Mutating a nanobody against a Cytophagales acyl-CoA thioesterase

The target was an acyl-CoA thioesterase from Cytophagales, with this sequence: MKEFSLDIDINSEDIDELGHVNNIVYLKWVQETARAHWENVAPSEMQDQNIWVVLRHEIDYKKEILINDNIQTKTKVLNMKGPLSKRQVEIYSNNILAAKAVTTWCLLNKDTRKPRNISKEYEMLFL

The binder was a nanobody (VHH), which started as: QVQLVESGGGLVQPGRSLRLSCAASGYSIRRQTMAWYRQAPGKQRELVASIRANGNAEYADSVKGRFTISRDNGKNTVYLQMNSLKPEDTAVYYCNVLSNDYWGQGTQVTVSS

Backbone model:
Amino acid sequence: MKEFSLDIDINSEDIDELGHVNNIVYLKWVQETARAHWENVAPSEMQDQNIWVVLRHEIDYKKEILINDNIQTKTKVLNMKGPLSKRQVEIYSNNILAAKAVTTWCLLNKDTRKPRNISKEYEMLFL
Amino acid sequence: QVQLVESGGGLVQPGRSLRLSCAASGYSIRRQTMAWYRQAPGKQRELVASIRANGNAEYADSVKGRFTISRDNGKNTVYLQMNSLKPEDTAVYYCNVLSNDYWGQGTQVTVSS
């Protein structure tokens, strides 16, 4: 399975009154990481013809994150079945696992907006 | 298609300097941790230096104070300045994006009298 990571900047808007990164922001990073992986790996033709939408997030929060922490996300596709892709994203704060998410994405044709089966060509880019 | 192309290697005398370059194409390095590895004959590939997107760098103990990793996101390029070269630095040097297992073909550095 091919792994992708992303260095994440924390903005002041991401911090709640308790001094911790808001849990909603973790999901922002999960989606940002998945999109960055797609954008860096997929040929432009595939990006022009297809979009991904989220059907479900499952996330375990393990560690609070503070404004000055160094954040890196790591992601890999776990499996693909029909139009569906299950993707893991791990959020590391100062090299310690802070959250682990599994997101179900659905591939759509960009023009028709109908689900499209993931081809072997797409699988080879991510699995 | 993602490509990493290393350059700047060569044969140099001990104590001299070289500057390695790694040009990336088909891939933006702006938000990625980039690294240099090296592999000497008969040895395992070892991490030499890494640089985060924010510019924070880490070095192997064997090269601290002699090597400097840097990046130019505008040129989509990572550099390794290698000063005070020793025969022990002889290896093939590889550029790598730590996030996705992309490797260049490597550039040979030979330090010999």

The site took in target K2 to D9, a strand with flanking loops, a mostly helical stretch from E32 to Q47, and a patch around N70, Q72 and N95. Numbering is sequential along each chain, not an antibody scheme.

Initially, binder Y27, Q32 and N100 lay against target F4. Binder R31 paired backbones with target D7 and formed a salt bridge with target E32. All structures and changes in binding were computed predictions, and none was checked by measurement.

Trial 1. S28T+Q32L+N56R: binding was predicted to improve over the starting design, and this became the parent sequence, the best so far and the base for further mutations. In CDR1, L32 kept the contact with target F4, whose aromatic ring plausibly suits leucine better than a polar amide. T28 and CDR2's R56 made little contact. The nanobody shifted, giving up two hydrogen bonds to target D7 while its framework Q1 gained bonds to the backbone of target E39 and V41. No single mutation could be credited.

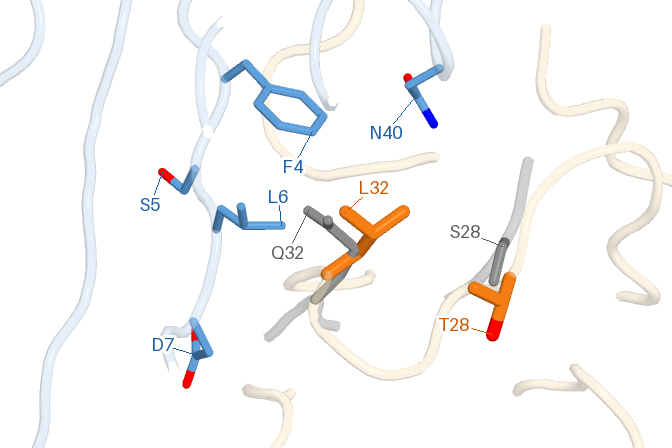
Q32L and S28T near target F4, D7 and N40, with old side chains gray, new ones orange and target residues blue. Each close-up shows one of several predicted models, with close polar atoms joined by dashes; only those that persist from model to model count as bonds in the text.

Trial 2. The L32Q+R56N+L98I mutant was expected to bind less avidly than the parent sequence and was dropped. Binder Q32 bonded to the backbone of target S5, and position 98 in CDR3 lost a glancing contact with target E3. The pose moved and binder Q1 lost its hold, which may have outweighed the new bonds.

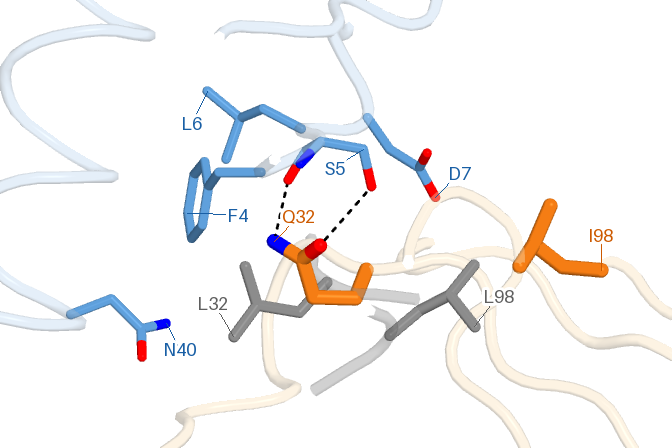
L32Q and L98I beside target F4, S5 and N40.

Trial 3. The R52Y variant's predicted affinity was far lower than that of the parent sequence. This CDR2 arginine had made a salt bridge with target D7, hydrogen-bonded to target N70 and rested against target Q72. Tyrosine only grazed the aspartate, so losing the charge and its surrounding network was the likely cost.

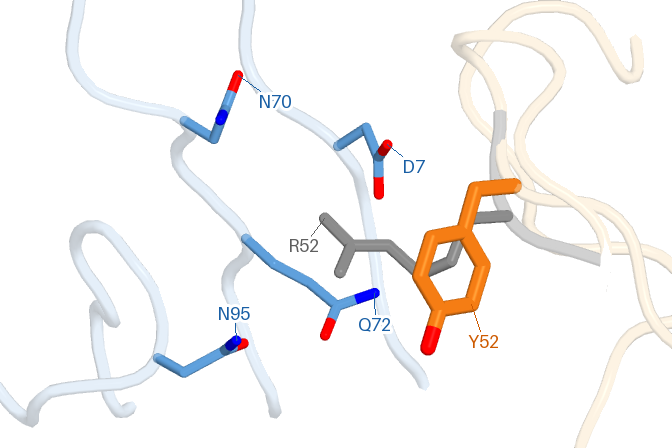
R52Y among target D7, N70 and Q72.

Trial 4. A53G: modelled binding improved over the parent sequence, and the mutation was kept. Alanine's packing against target D7 gave way to a backbone hydrogen bond, and binder N54 gained a bond to target N70, although binder Y27 left target N40. Removing the methyl group probably let CDR2 settle more closely.

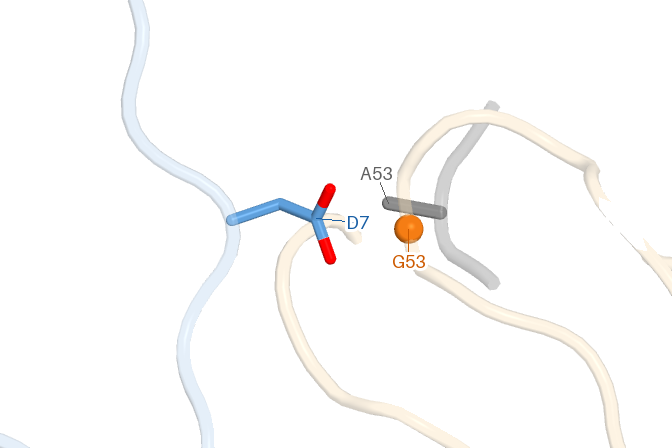
A53G next to target D7.

Trial 5. The T33G+R52K+D101N mutant was expected to bind far less avidly than the parent sequence. The mutations touched all three CDRs and two salt bridges, binder R52 to target D7 and binder D101 to target K2. No reliable complex emerged, so there were no new contacts to interpret.

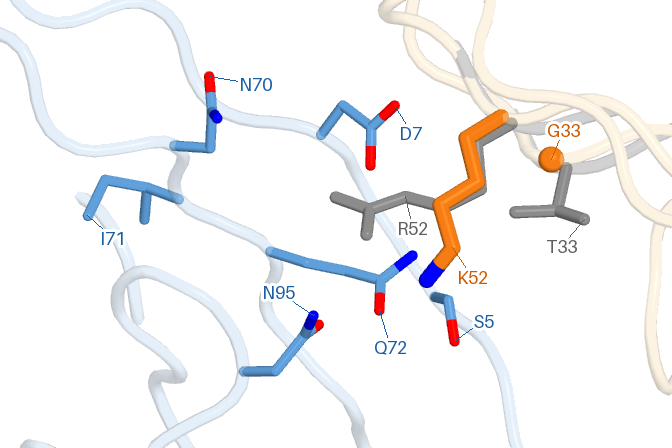
R52K and T33G with target S5, D7, N70 and Q72.

Trial 6. The N54Y variant's computed affinity was lower than that of the parent sequence. In CDR2, the hydrogen bond to target N70 became ring packing, and a backbone bond to target D7 appeared. The small amide apparently suited this polar spot better.

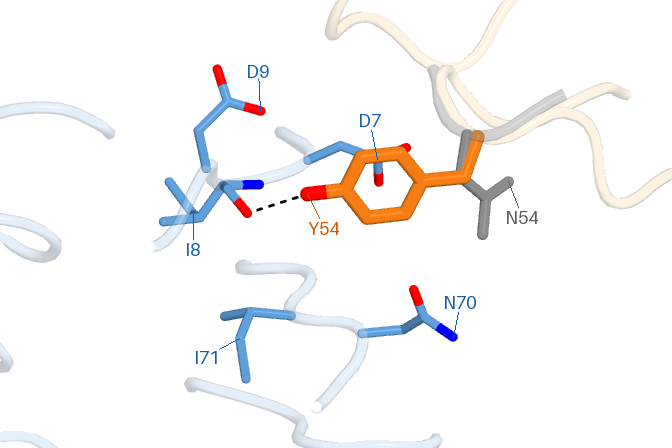
N54Y near target D7, D9 and N70.

Trial 7. R31K+R52K: predicted binding deteriorated versus the parent sequence. K31 in CDR1 reproduced arginine's contacts, but K52 lost target D7 and N70, retaining only target Q72. Binder N100 also lost a bond to target N40. Position 52 looked the likelier cause, since lysine keeps the charge but lacks arginine's broad array of hydrogen-bond donors.

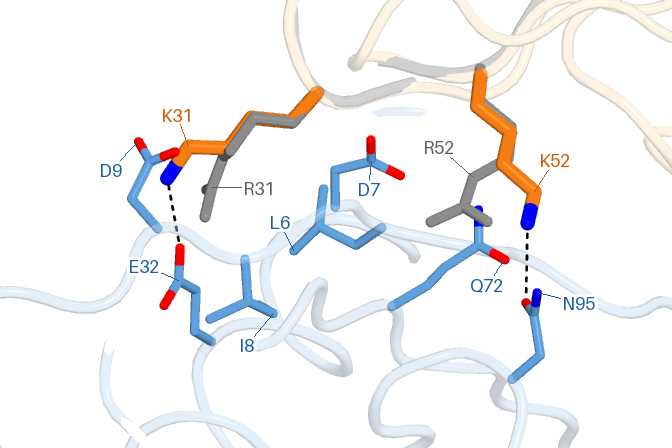
R31K and R52K with target D7, E32 and Q72.

Trial 8. The Y27N+R31N+D101W mutant was predicted to bind less avidly than the parent sequence. Binder N31 kept the backbone pairing with target D7 but lost the salt bridge to target E32, and binder N27 only brushed target E39 and N40. In CDR3, W101 exchanged the salt bridge with target K2 for contacts with target L125. Losing two charge pairs may have outweighed that gain.

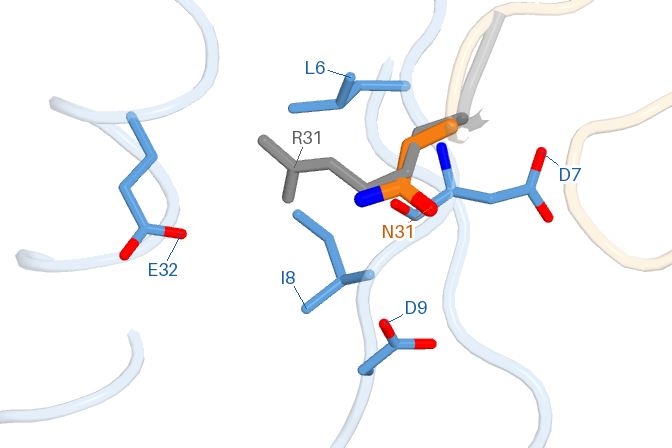
R31N beside target L6, D7 and E32.

Trial 9. The L32Q+N54S variant's modelled affinity fell far below that of the parent sequence. The replaced residues had contacted target F4 and N70, respectively. The variant could not be placed with confidence, perhaps because CDR1 and CDR2 were disturbed together.

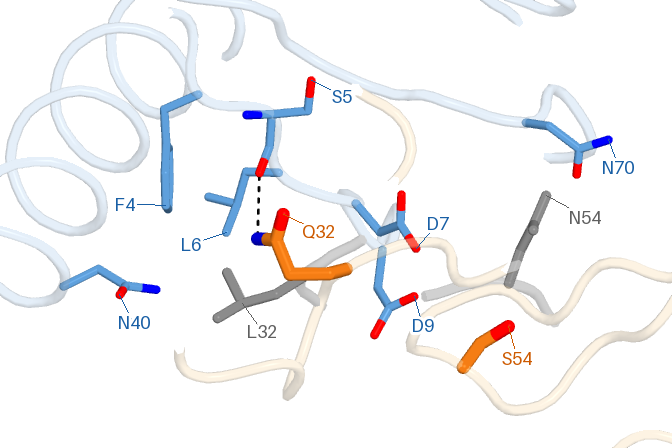
L32Q and N54S with target F4, D7 and N70.

Trial 10. L32Q+G53A+R56N: computed binding deteriorated sharply versus the parent sequence. These reversions kept contact with target F4 and D7 and added a bond to target S5. However, the nanobody shifted and its Q1 released target E39, V41 and P43, suggesting that overall placement mattered more than local bonds.

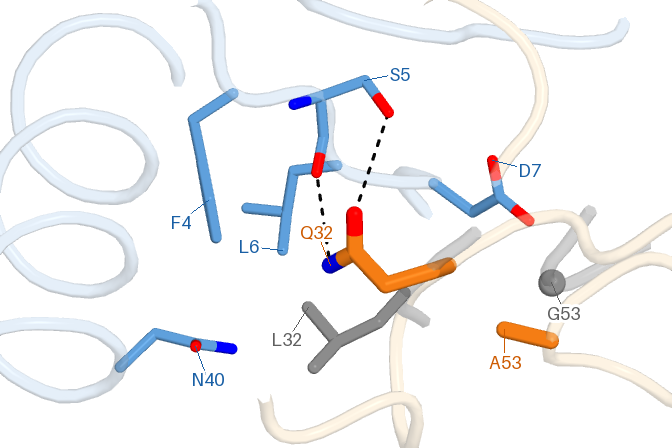
L32Q and G53A near target F4, S5 and D7.

Trial 11. The R31Y+N54R mutant was expected to bind much less avidly than the parent sequence. Tyrosine could not replace binder R31's charge opposite target E32, and a long arginine displaced the amide that had bonded to target N70. Without a trustworthy pose, the cause stayed uncertain.

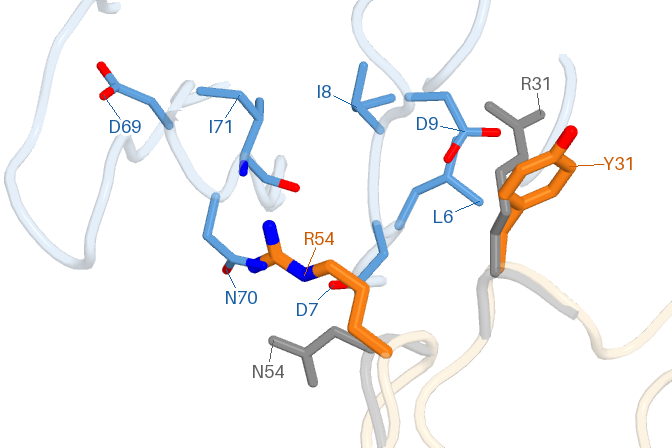
R31Y and N54R laid onto the earlier design's pose, near target L6, D7 and N70.

Trial 12. The R31Y+N54S+S99L variant's predicted affinity was far lower than that of the parent sequence. Besides altering the partners of target E32 and N70, it replaced a CDR3 serine that had bonded to the backbone of target E3. Again, no dependable binding mode was available to separate the effects.

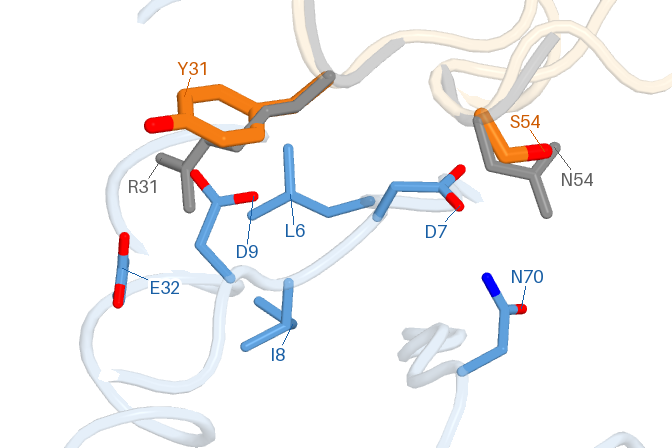
R31Y and N54S overlaid on the earlier design's pose, with target D7, E32 and N70.

Trial 13. L32V+R56N: binding was predicted to deteriorate greatly versus the parent sequence. Binder V32 still met target F4, but the pose moved and binder Q1 lost its hydrogen bonds. Since binder R56 had no stable contact, valine's shorter reach was a plausible cause, though the lost positive charge could also have mattered.

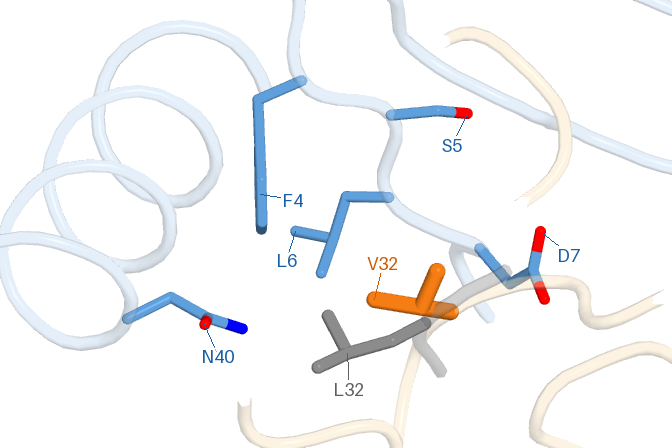
L32V beside target F4 and N40.

Trial 14. The T28S+N100V mutant was expected to bind more avidly than the parent sequence, and both mutations were carried forward. Binder position 28 had no lasting contact either way. In CDR3, V100 gave up a hydrogen bond to target N40 and only skimmed target V41. The benefit was perhaps indirect, as binder Y27 and L32 now packed against target N40, and Y27 bonded to target E39.

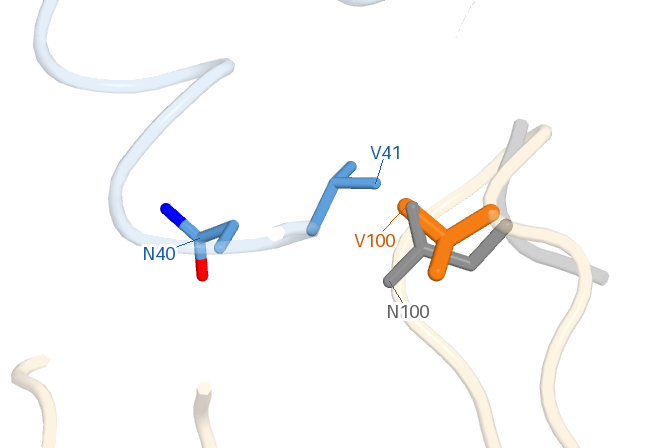
N100V next to target N40 and V41.

Trial 15. The L32T+T33S variant's computed affinity was far below that of the parent sequence. Binder T32 traded packing against target F4 and N40 for a bond to the backbone of target S5, while binder S33 bonded to target D7. The nanobody shifted, and its Q1 and Y27 lost their bonds to target E39. The added polar contacts seemingly could not compensate.

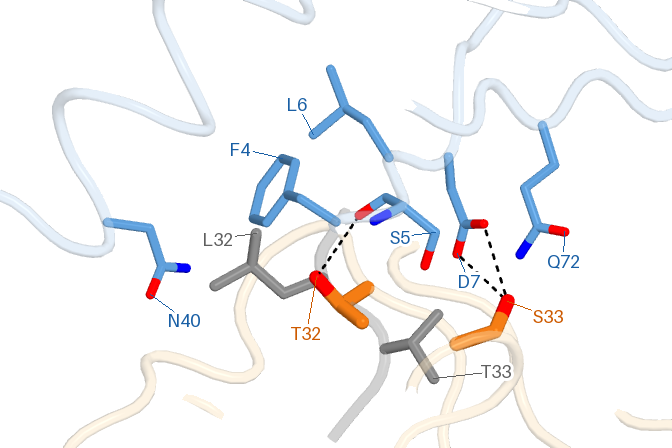
L32T and T33S with target F4, S5, D7 and N40.

Trial 16. G53A: modelled binding deteriorated versus the parent sequence. The backbone bond to target D7 reverted to packing, binder R52 stopped packing against that aspartate, and binder N54 lost its bond to target N70. This mirrored trial 4, suggesting that even a methyl group crowded CDR2 in this pose.

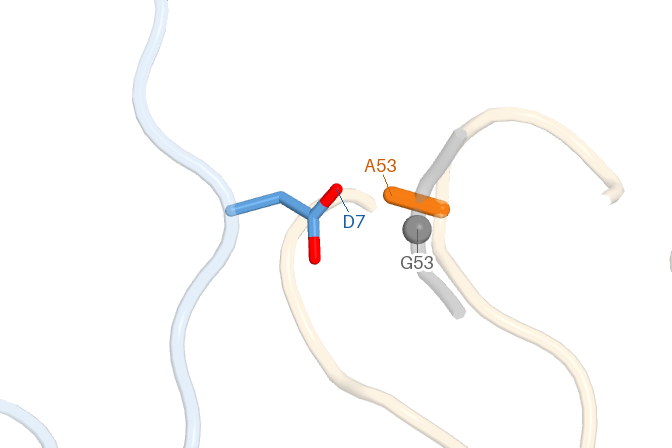
G53A beside target D7.

Trial 17. The R31K mutant was predicted to bind about as well as the parent sequence, which stayed unchanged. Lysine preserved the backbone pairing with target D7 and the salt bridge to target E32, adding another to target D9. Either positive side chain apparently served here, further implicating R52K in trial 7.

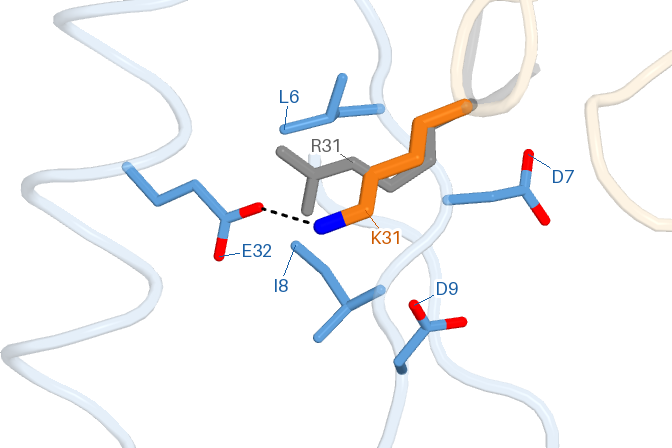
R31K among target D7, D9 and E32.

Trial 18. The Y27S+L32I variant's predicted affinity was lower than that of the parent sequence. Binder I32 retained leucine's partners, whereas S27 swapped tyrosine's packing and its bond to target E39 for a bond to target N40. Binder Q1 and V2 gained backbone bonds. The missing ring was a plausible cause, but isoleucine's different shape could not be excluded.

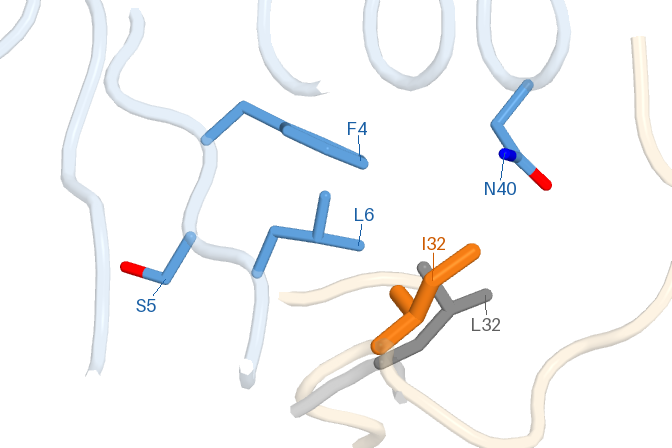
L32I near target F4 and N40.

The best design came from trial 14. It carried Q32L+A53G+N56R+N100V and was predicted to bind far better than the start. Its sequence was: QVQLVESGGGLVQPGRSLRLSCAASGYSIRRLTMAWYRQAPGKQRELVASIRGNGRAEYADSVKGRFTISRDNGKNTVYLQMNSLKPEDTAVYYCNVLSVDYWGQGTQVTVSS

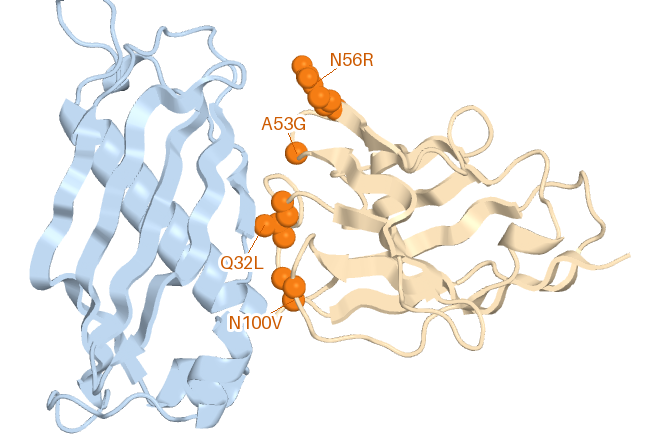
The final complex, with the target pale blue, the binder pale orange and side chains that differ from the start as orange spheres.

Overall, the predictions favored positive side chains facing the target's acidic residues: binder R30 at target D9, arginine or lysine at binder position 31 for target E32, and specifically arginine at 52 for target D7 and N70. Alongside these, CDR2 did best with glycine at 53 and asparagine at 54, both hydrogen-bonding to the target.

Across the rest of the site, they favored hydrophobic binder L32 and V97 against target F4, aromatic binder Y27 against target E39 and N40, and a pose that let binder Q1 bond to the target backbone, as binder S99 and Y102 also did. Binder L32, R56 and V100 were never tested alone, so their individual contributions remained uncertain. The predictions argued against tyrosine at 52 or 54, alanine at 53, and combinations that removed the charge at 31 or replaced leucine at 32, even when these brought new hydrogen bonds.